# An antibody Fv against a Gordonia DUF1330 protein

The target is a DUF1330 domain-containing protein from Gordonia sp., possibly just one domain of it.

Target sequence: MELCCLIWATQGNAEGATEYEDEVLALLPDYGGEVVARAIGPGLDDMPHETQFLRLPDQQSLDAYLGDPRRLELNDQREELIERTIVYPVRVTGHR

Starting antibody Fv: VH: QVQLQESGPGLVAPSQSLSITCTVSGFSLRAFEVNWVRQPPGKGLEWLGMISSNRYTDYNSALKSRLSISKDNSKSQVFLKMNSLHTDDTARYYCARDGYLNQMYWGQGTTVTVSS VL: DIVLTQSPASLSASVGETVTITCRASGNIYGQLAWYQQKQGKSPQLLVYYAEFLADGVPSRFSGSGSGTQYSLKINSLQPDDFGSYYCQHYGDPSTFGGGTKLEIK

Folding the sequences together gives this model.
Amino acid sequence: MELCCLIWATQGNAEGATEYEDEVLALLPDYGGEVVARAIGPGLDDMPHETQFLRLPDQQSLDAYLGDPRRLELNDQREELIERTIVYPVRVTGHR
Amino acid sequence: QVQLQESGPGLVAPSQSLSITCTVSGFSLRAFEVNWVRQPPGKGLEWLGMISSNRYTDYNSALKSRLSISKDNSKSQVFLKMNSLHTDDTARYYCARDGYLNQMYWGQGTTVTVSS
Amino acid sequence: DIVLTQSPASLSASVGETVTITCRASGNIYGQLAWYQQKQGKSPQLLVYYAEFLADGVPSRFSGSGSGTQYSLKINSLQPDDFGSYYCQHYGDPSTFGGGTKLEIK
Repeated sequence: MELCCLIWATQGNAEGATEYEDEVLALLPDYGGEVVARAIGPGLDDMPHETQFLRLPDQQSLDAYLGDPRRLELNDQREELIERTIVYPVRVTGHR
Repeated sequence: QVQLQESGPGLVAPSQSLSITCTVSGFSLRAFEVNWVRQPPGKGLEWLGMISSNRYTDYNSALKSRLSISKDNSKSQVFLKMNSLHTDDTARYYCARDGYLNQMYWGQGTTVTVSS
Repeated sequence: DIVLTQSPASLSASVGETVTITCRASGNIYGQLAWYQQKQGKSPQLLVYYAEFLADGVPSRFSGSGSGTQYSLKINSLQPDDFGSYYCQHYGDPSTFGGGTKLEIK
């Protein structure tokens, strides 16, 4: 399955949000997942700070990744650093 | 194994308050959103509200003034409170975990009857 | 808030027939719509998410489609197990359900 993840950092926390995302995305291979592409922007008003395209085998792998104890240990940091996350299904294609 | 179980009062008098507890297992409330939905006898589903992993809450606009959703992450419990009950609030009340995409886990629901 | 209008409210069909249930939104919902099946006495089960994607374990004879304000659930070659109630839901702030469609055996 392929996913688009949109992430908004809390005010003044763009660098910390990126560092948090570095840590949690590093766990993805343990679940057969990969980062297909990751775009980090300036986080202007309505635009997300990060846009990520992820690939995982199935819903069970996604649920296990989200519930990983190493992620859960970072939840206080996540609550401080991440204002909003949107996840939706996509089909990732190459450009021409 | 993901499970959700609702526990409520069964019978409540009009004008009183309703409190329902959703006890969850097999997942962390720090990672997943929980929704509340009710279904009056013989009628359709009505979304009541949600609490996110980050404690963001949102409510059905028609019921918002009477609803409160909270949680205790350490006890794996989500709480629904509804004030000023009417007989129209008689329904089966469900909690459900949102799996972000293609998986929803529902509790069995608990029936609440609002009657004198 | 978005109001979802389902049609029809009830539908009778025979095993092997193809049926279509519609959900109309009061404003553009950008494909943020789910379909649920509910058997009598059971909790709802997710069929379709984001208008067109099948939930895990859902047979391919179910399909969702639509955009903007108009959405549909199509069930090809009805099976006995498909009879029950169907609901659309909008993922919003706030979220809303359609009024439901009861699918009965003819």

The site spans a helical face, including Gln59, Asp63, Leu66 and Glu79, and a strand face, including Leu3, Val87, Tyr88 and Pro89. Asp58, Val90 and Arg91 lie in adjoining loops. Antibody residues carry H: for the heavy chain or L: for the light chain, and target residues have no prefix. Numbering is sequential along each chain. All structures and binding outcomes here are predicted by modeling, not measured.

## The heavy-chain CDR3 loop

Round 1 makes H:Arg97Ser/H:Asn102Arg. H:Arg97 forms a salt bridge with Asp63, while H:Asn102 has no steady partner. The variant ranks lower and is dropped. The model cannot place it reliably. Serine is too short and lacks the charge to replace the bridge, a plausible cost, though the added arginine may also interfere.

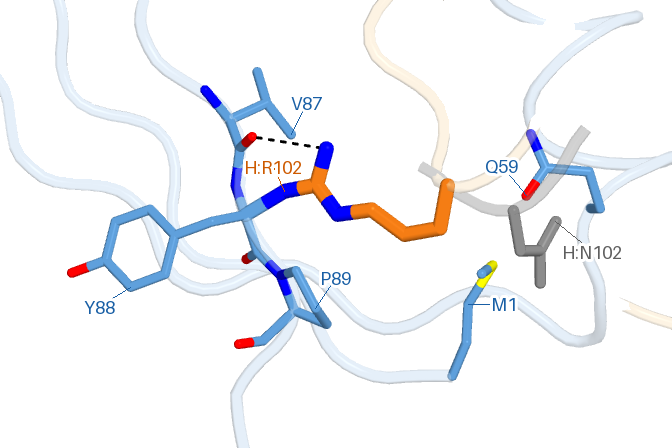
H:Asn102Arg is shown near Gln59, Val87, Tyr88 and Pro89, with the old side chain gray, the new one orange and target residues blue. Throughout, dashed lines are the polar contacts of just the one model drawn; the text counts only contacts that most of the models share.

Round 2 tries H:Tyr100Glu/H:Gln103Ile. The tyrosine rests on Leu66 and Val87, and the glutamine on Gln59. The result is a predicted gain, and both substitutions enter the best design so far. Each new side chain keeps its predecessor's partners, while H:Leu101 loses touch with Pro89. These contacts explain neither the gain nor which substitution supplies it.

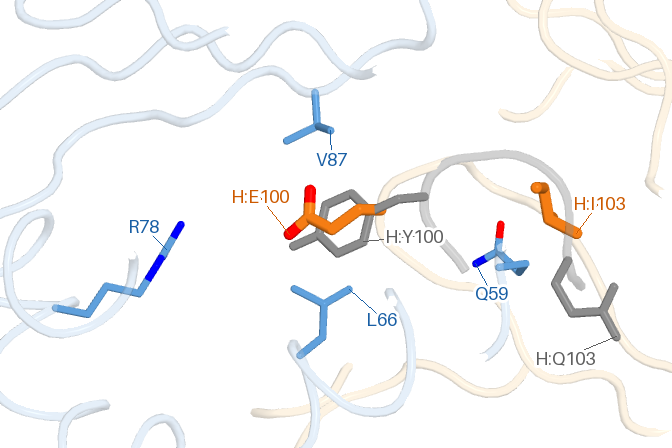
H:Tyr100Glu/H:Gln103Ile is shown with Gln59, Leu66, Arg78 and Val87.

## The CDR2 loops and the strand face

In round 3, H:Asn54Ser/L:Glu52Trp replaces an asparagine that grazes Glu79 and a glutamate that forms a salt bridge with Arg91. By the model, this pair is less likely to bind, and it is set aside. No dependable pose emerges. Trading a charge partner for a bulky neutral ring seems the likelier cause, but the substitutions are not tested apart.

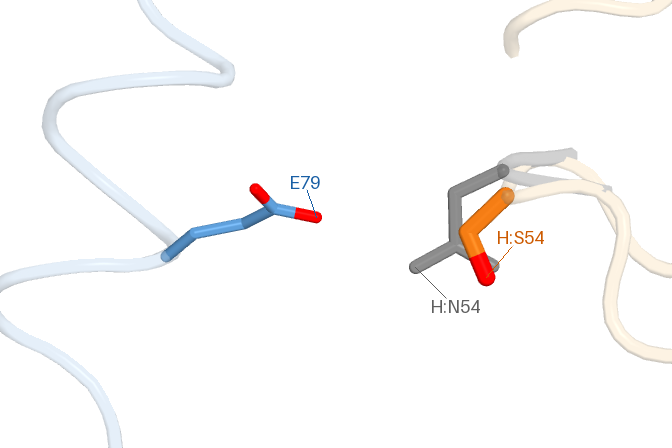
H:Asn54Ser is shown beside Glu79.

Round 4 combines H:Leu101Asn/L:Tyr50Glu/L:Phe53Ile. H:Leu101 nestles among Leu3, Leu62, Val87 and Tyr88. L:Tyr50 lies against Tyr88 and Pro89, and L:Phe53 against Pro89 and Val90. The predicted loss is large, so none is kept. The binding arrangement becomes uncertain, probably because a largely nonpolar patch now faces polar groups and has lost its aromatic cover.

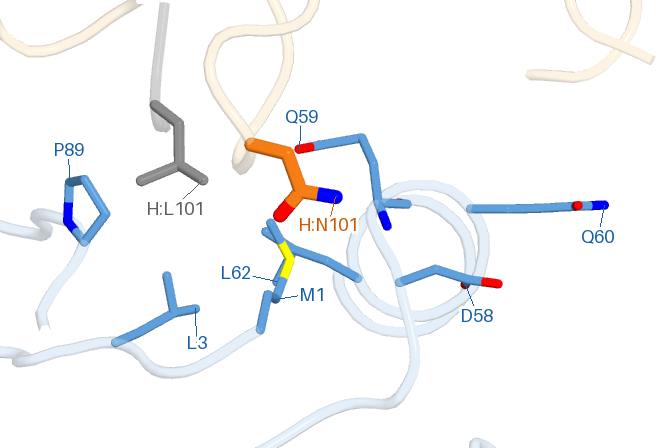
H:Leu101Asn, overlaid on the earlier design's pose, is shown with Met1, Leu3, Gln59, Leu62 and Pro89.

Round 5 changes one of those positions alone: L:Tyr50Asp removes the ring lying on Tyr88 and Pro89. It ranks far lower and is discarded. Again the model finds no convincing placement. Aromatic faces stack well on proline, whereas a short carboxylate covers little surface and is costly to bury, which may account for both acidic replacements here.

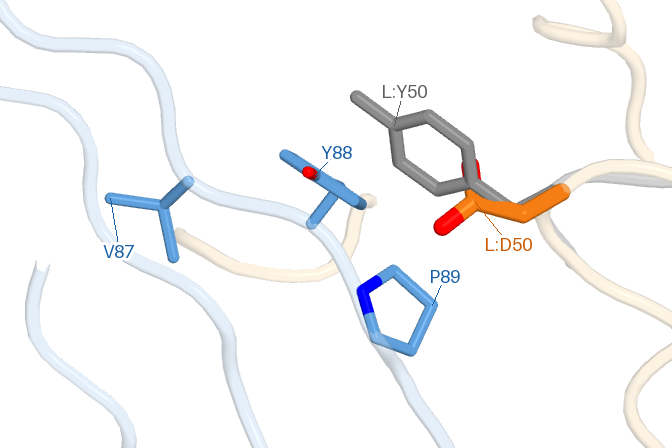
L:Tyr50Asp, overlaid on the earlier design's pose, is shown with Val87, Tyr88 and Pro89.

Round 6 tests H:Arg55Gly, at a CDR2 residue with no consistent target contact. The ranking is essentially unchanged, and the arginine stays. Glycine finds no partner either, although H:Leu101 picks up Met1. This side chain appears to contribute little to the interface.

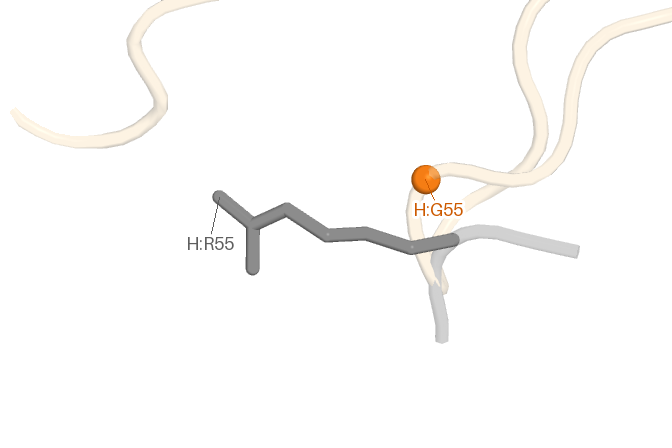
H:Arg55Gly is shown with no target residue near enough to draw.

Round 7 makes L:Phe53Leu, replacing the ring that covers Pro89 and Val90. The model judges it less likely to bind, so phenylalanine remains. The variant has no well-defined pose. Since leucine is also hydrophobic, the position seems to need the breadth or flatness of the ring.

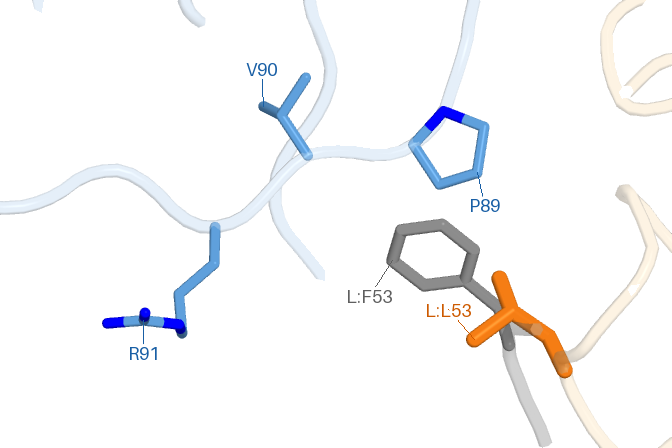
L:Phe53Leu is shown with Pro89, Val90 and Arg91.

## Around Gln59 and Asp63

Round 8 brings H:Gly99Asn/H:Asn102Ser/H:Tyr105Glu. Of the old residues, only H:Tyr105 reaches the target with any regularity, brushing Gln59 and Asp63. The variant ranks higher and becomes the best design so far. H:Asn99 now hydrogen-bonds to Asp63, while H:Ser102 and H:Glu105 make no lasting contact. An amide donor suits that carboxylate and is a plausible source of the gain, though it is not isolated.

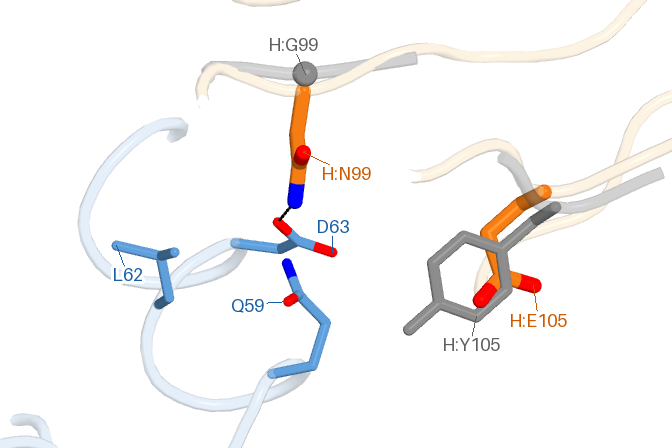
H:Gly99Asn/H:Tyr105Glu is shown with Gln59, Leu62 and Asp63.

Round 9 tries L:Asp56Tyr. This CDR2 aspartate hydrogen-bonds to the backbone of Gln59, but also sits near the like charge of Asp58. A predicted loss follows, and the aspartate is retained. Tyrosine makes no steady contact, suggesting that the hydrogen bond is worth more than relief from the repulsion.

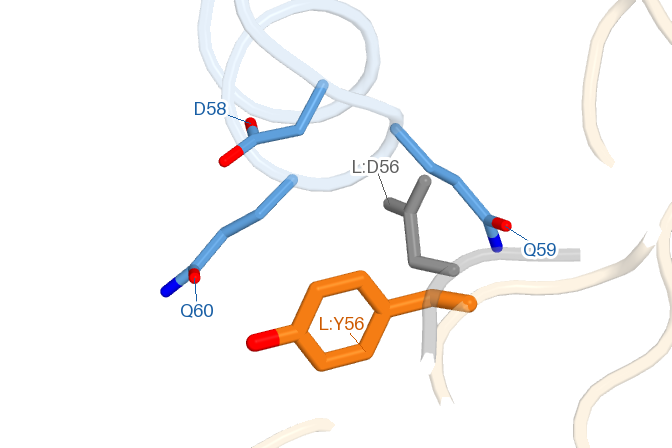
L:Asp56Tyr is shown with Asp58, Gln59 and Gln60.

In round 10, H:Arg30Met/L:Asp56Leu alters the same backbone-bonded aspartate, along with a CDR1 arginine that skims Leu72 and Asn75. The pair ranks lower and is not carried forward. H:Met30 settles against Leu72 and H:Asn54 against Glu79, but L:Leu56 has no stable partner. The added packing may fail to repay the missing hydrogen bond.

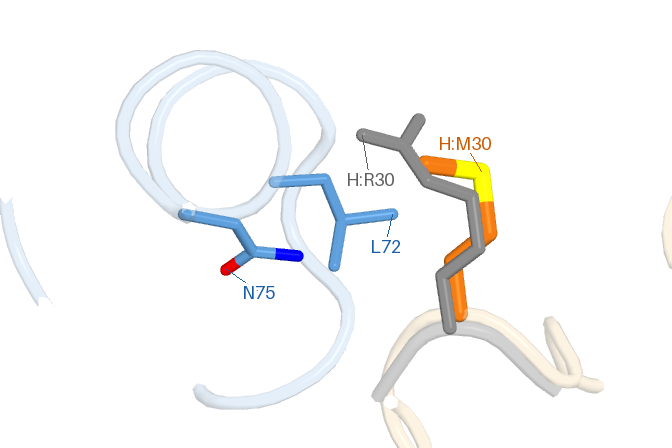
H:Arg30Met is shown with Leu72 and Asn75.

Round 11 pairs H:Arg97Ser/L:Tyr50Phe, changing the salt-bridge partner of Asp63 and the ring on Tyr88 and Pro89. This variant is less likely to bind, by the model, and is dropped. L:Phe50 preserves the ring's packing, but H:Ser97 no longer holds the target. Elsewhere, H:Met104 and L:Tyr49 meet Gln59, and L:Asp56 bonds to the Gln60 backbone. H:Glu100 leaves Leu66 and Val87, and H:Leu101 leaves Leu62. As in round 1, the broken salt bridge is the leading suspect.

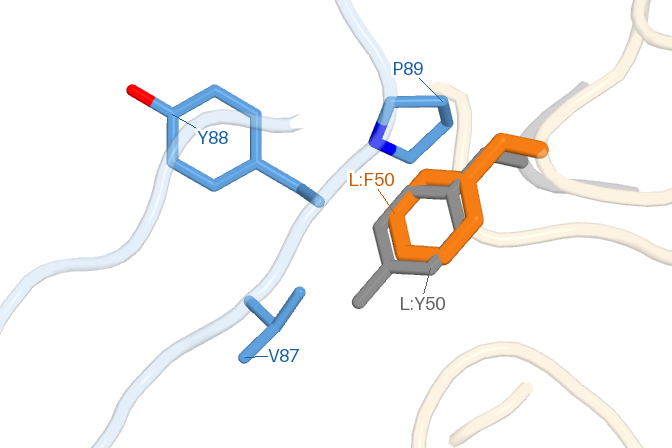
L:Tyr50Phe is shown with Val87, Tyr88 and Pro89.

Round 12 makes L:Tyr49Leu/L:Asp56Arg. The framework tyrosine leans on Pro89, and the aspartate bonds to the Gln59 backbone beside Asp58. The outcome is a predicted loss, leaving the best design so far in place. L:Leu49 still touches Pro89, but L:Arg56 only grazes Gln59 and Gln60 and forms no bridge to Asp58. H:Glu100, H:Leu101 and H:Met104 shift as in round 11. Every replacement of L:Asp56 loses the backbone bond, a likely common cause, although the smaller L:Leu49 may contribute here.

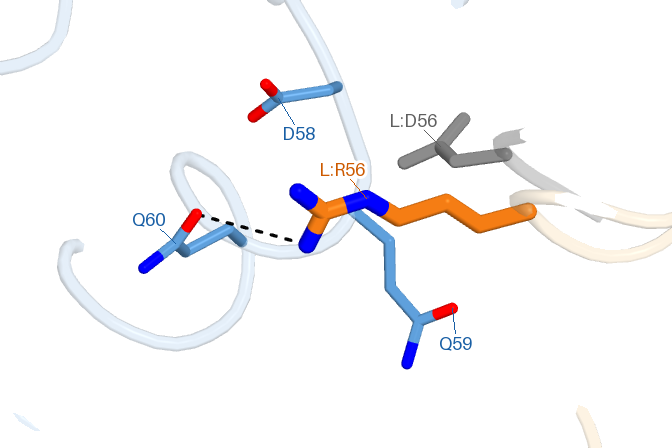
L:Asp56Arg is shown with Asp58, Gln59 and Gln60.

Round 13 applies H:Glu105Tyr, returning a residue with no steady contact to its starting identity. It ranks higher and is adopted. The tyrosine just reaches Asp63, H:Ser102 hydrogen-bonds to Gln59, and H:Met104 and L:Tyr49 also close on Gln59. Removing a negative charge near Asp63 may help, and the gain in round 8 probably came despite the glutamate. H:Glu100 and H:Leu101 shed the same contacts as in rounds 11 and 12, so those contacts do not track the outcome.

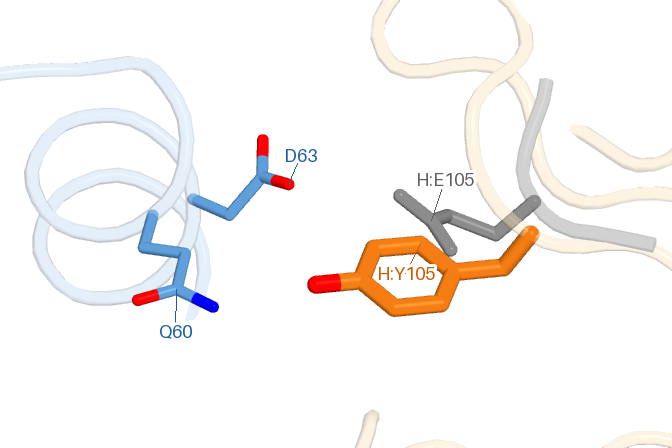
H:Glu105Tyr is shown with Gln60 and Asp63.

## Heavy-chain loops along the helices

Round 14 tests H:Asn54Phe/H:Ser102Asn. H:Asn54 lightly touches Glu79, and H:Ser102 hydrogen-bonds to Gln59. The model finds this variant more likely to bind, making it the best design so far. H:Phe54 packs against Glu79 and H:Asn102 maintains the hydrogen bond, while L:Tyr49 and L:Asp56 lose their packing on Gln59. The ring may cover the nonpolar stem of Glu79, but either substitution could supply the gain.

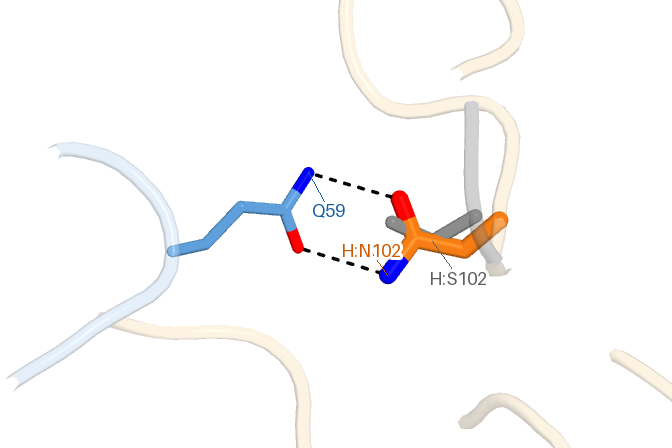
H:Ser102Asn is shown beside Gln59.

Round 15 combines H:Ala31Lys/H:Phe32Tyr/L:Phe53Tyr. H:Ala31 sits at the edge of Leu66, Gly67 and Leu72. H:Phe32 lies on Asp63 and Leu66, and L:Phe53 spans Pro89, Val90 and Arg91. The variant ranks far lower and is rejected. Its position on the target is unresolved. A long lysine could crowd the helix, and the added hydroxyls could be buried without partners, but these effects cannot be separated.

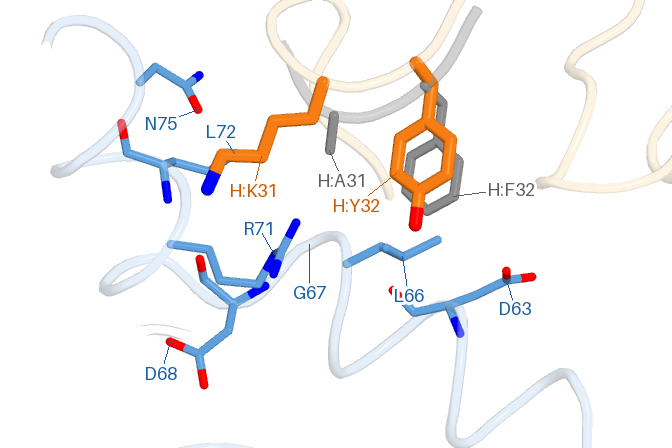
H:Ala31Lys/H:Phe32Tyr, overlaid on the earlier design's pose, is shown with Asp63, Leu66, Gly67, Leu72 and Asn75.

Round 16 makes H:Glu33Asp, shortening a CDR1 side chain that has no regular partner on the target. Predicted binding stays about level, and glutamate is kept. Aspartate likewise makes no steady contact, which fits a conservative change outside the contact surface.

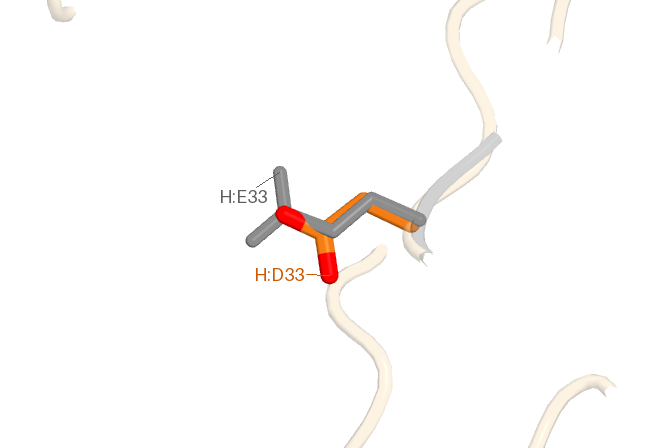
H:Glu33Asp is shown with no target residue within drawing range.

## The whole interface

The best design overall comes from round 14. It ranks far higher than the start and has a confidently modeled interface. Its net substitutions are H:Asn54Phe/H:Gly99Asn/H:Tyr100Glu/H:Gln103Ile, since H:Asn102 and H:Tyr105 have both reverted.

Final antibody Fv: VH: QVQLQESGPGLVAPSQSLSITCTVSGFSLRAFEVNWVRQPPGKGLEWLGMISSFRYTDYNSALKSRLSISKDNSKSQVFLKMNSLHTDDTARYYCARDNELNIMYWGQGTTVTVSS VL: DIVLTQSPASLSASVGETVTITCRASGNIYGQLAWYQQKQGKSPQLLVYYAEFLADGVPSRFSGSGSGTQYSLKINSLQPDDFGSYYCQHYGDPSTFGGGTKLEIK

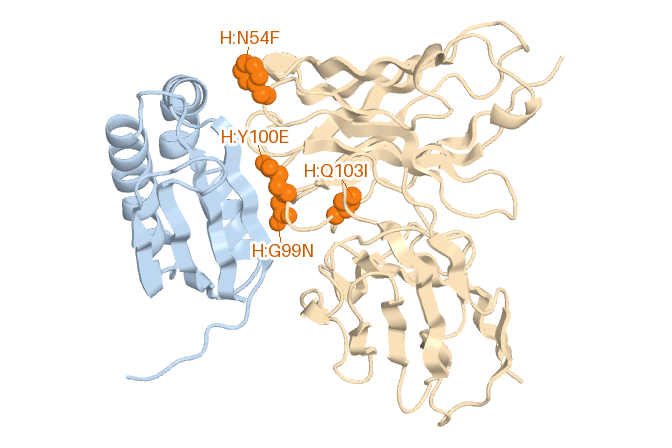
The final complex is shown with the target pale blue, the binder pale orange and side chains that differ from the start as orange spheres.

On the strand face, the predictions favor broad, mostly nonpolar packing. L:Tyr49, L:Tyr50 and L:Phe53 gather aromatic rings around Pro89, while H:Leu101 covers Leu3, Tyr88 and Pro89. The evidence is most direct for the rings at L:50 and L:53. At the borders, the favored designs keep L:Glu52 paired with Arg91 and the short L:Asp56 bonded to the Gln59 backbone.

On the helical face, the predictions favor a positive charge at H:97 and a hydrogen-bond donor at H:99, both directed at Asp63. A small polar residue at H:102 bonds to Gln59, with H:Met104 packed alongside. Phenylalanines at H:32 and H:54 cover Leu66 and Glu79, respectively, though neither is tested alone.

The modeled results argue against an acid at L:50 or H:105, an aliphatic replacement for L:Phe53, and substitutions that give up the salt bridges or the backbone hydrogen bond of L:Asp56.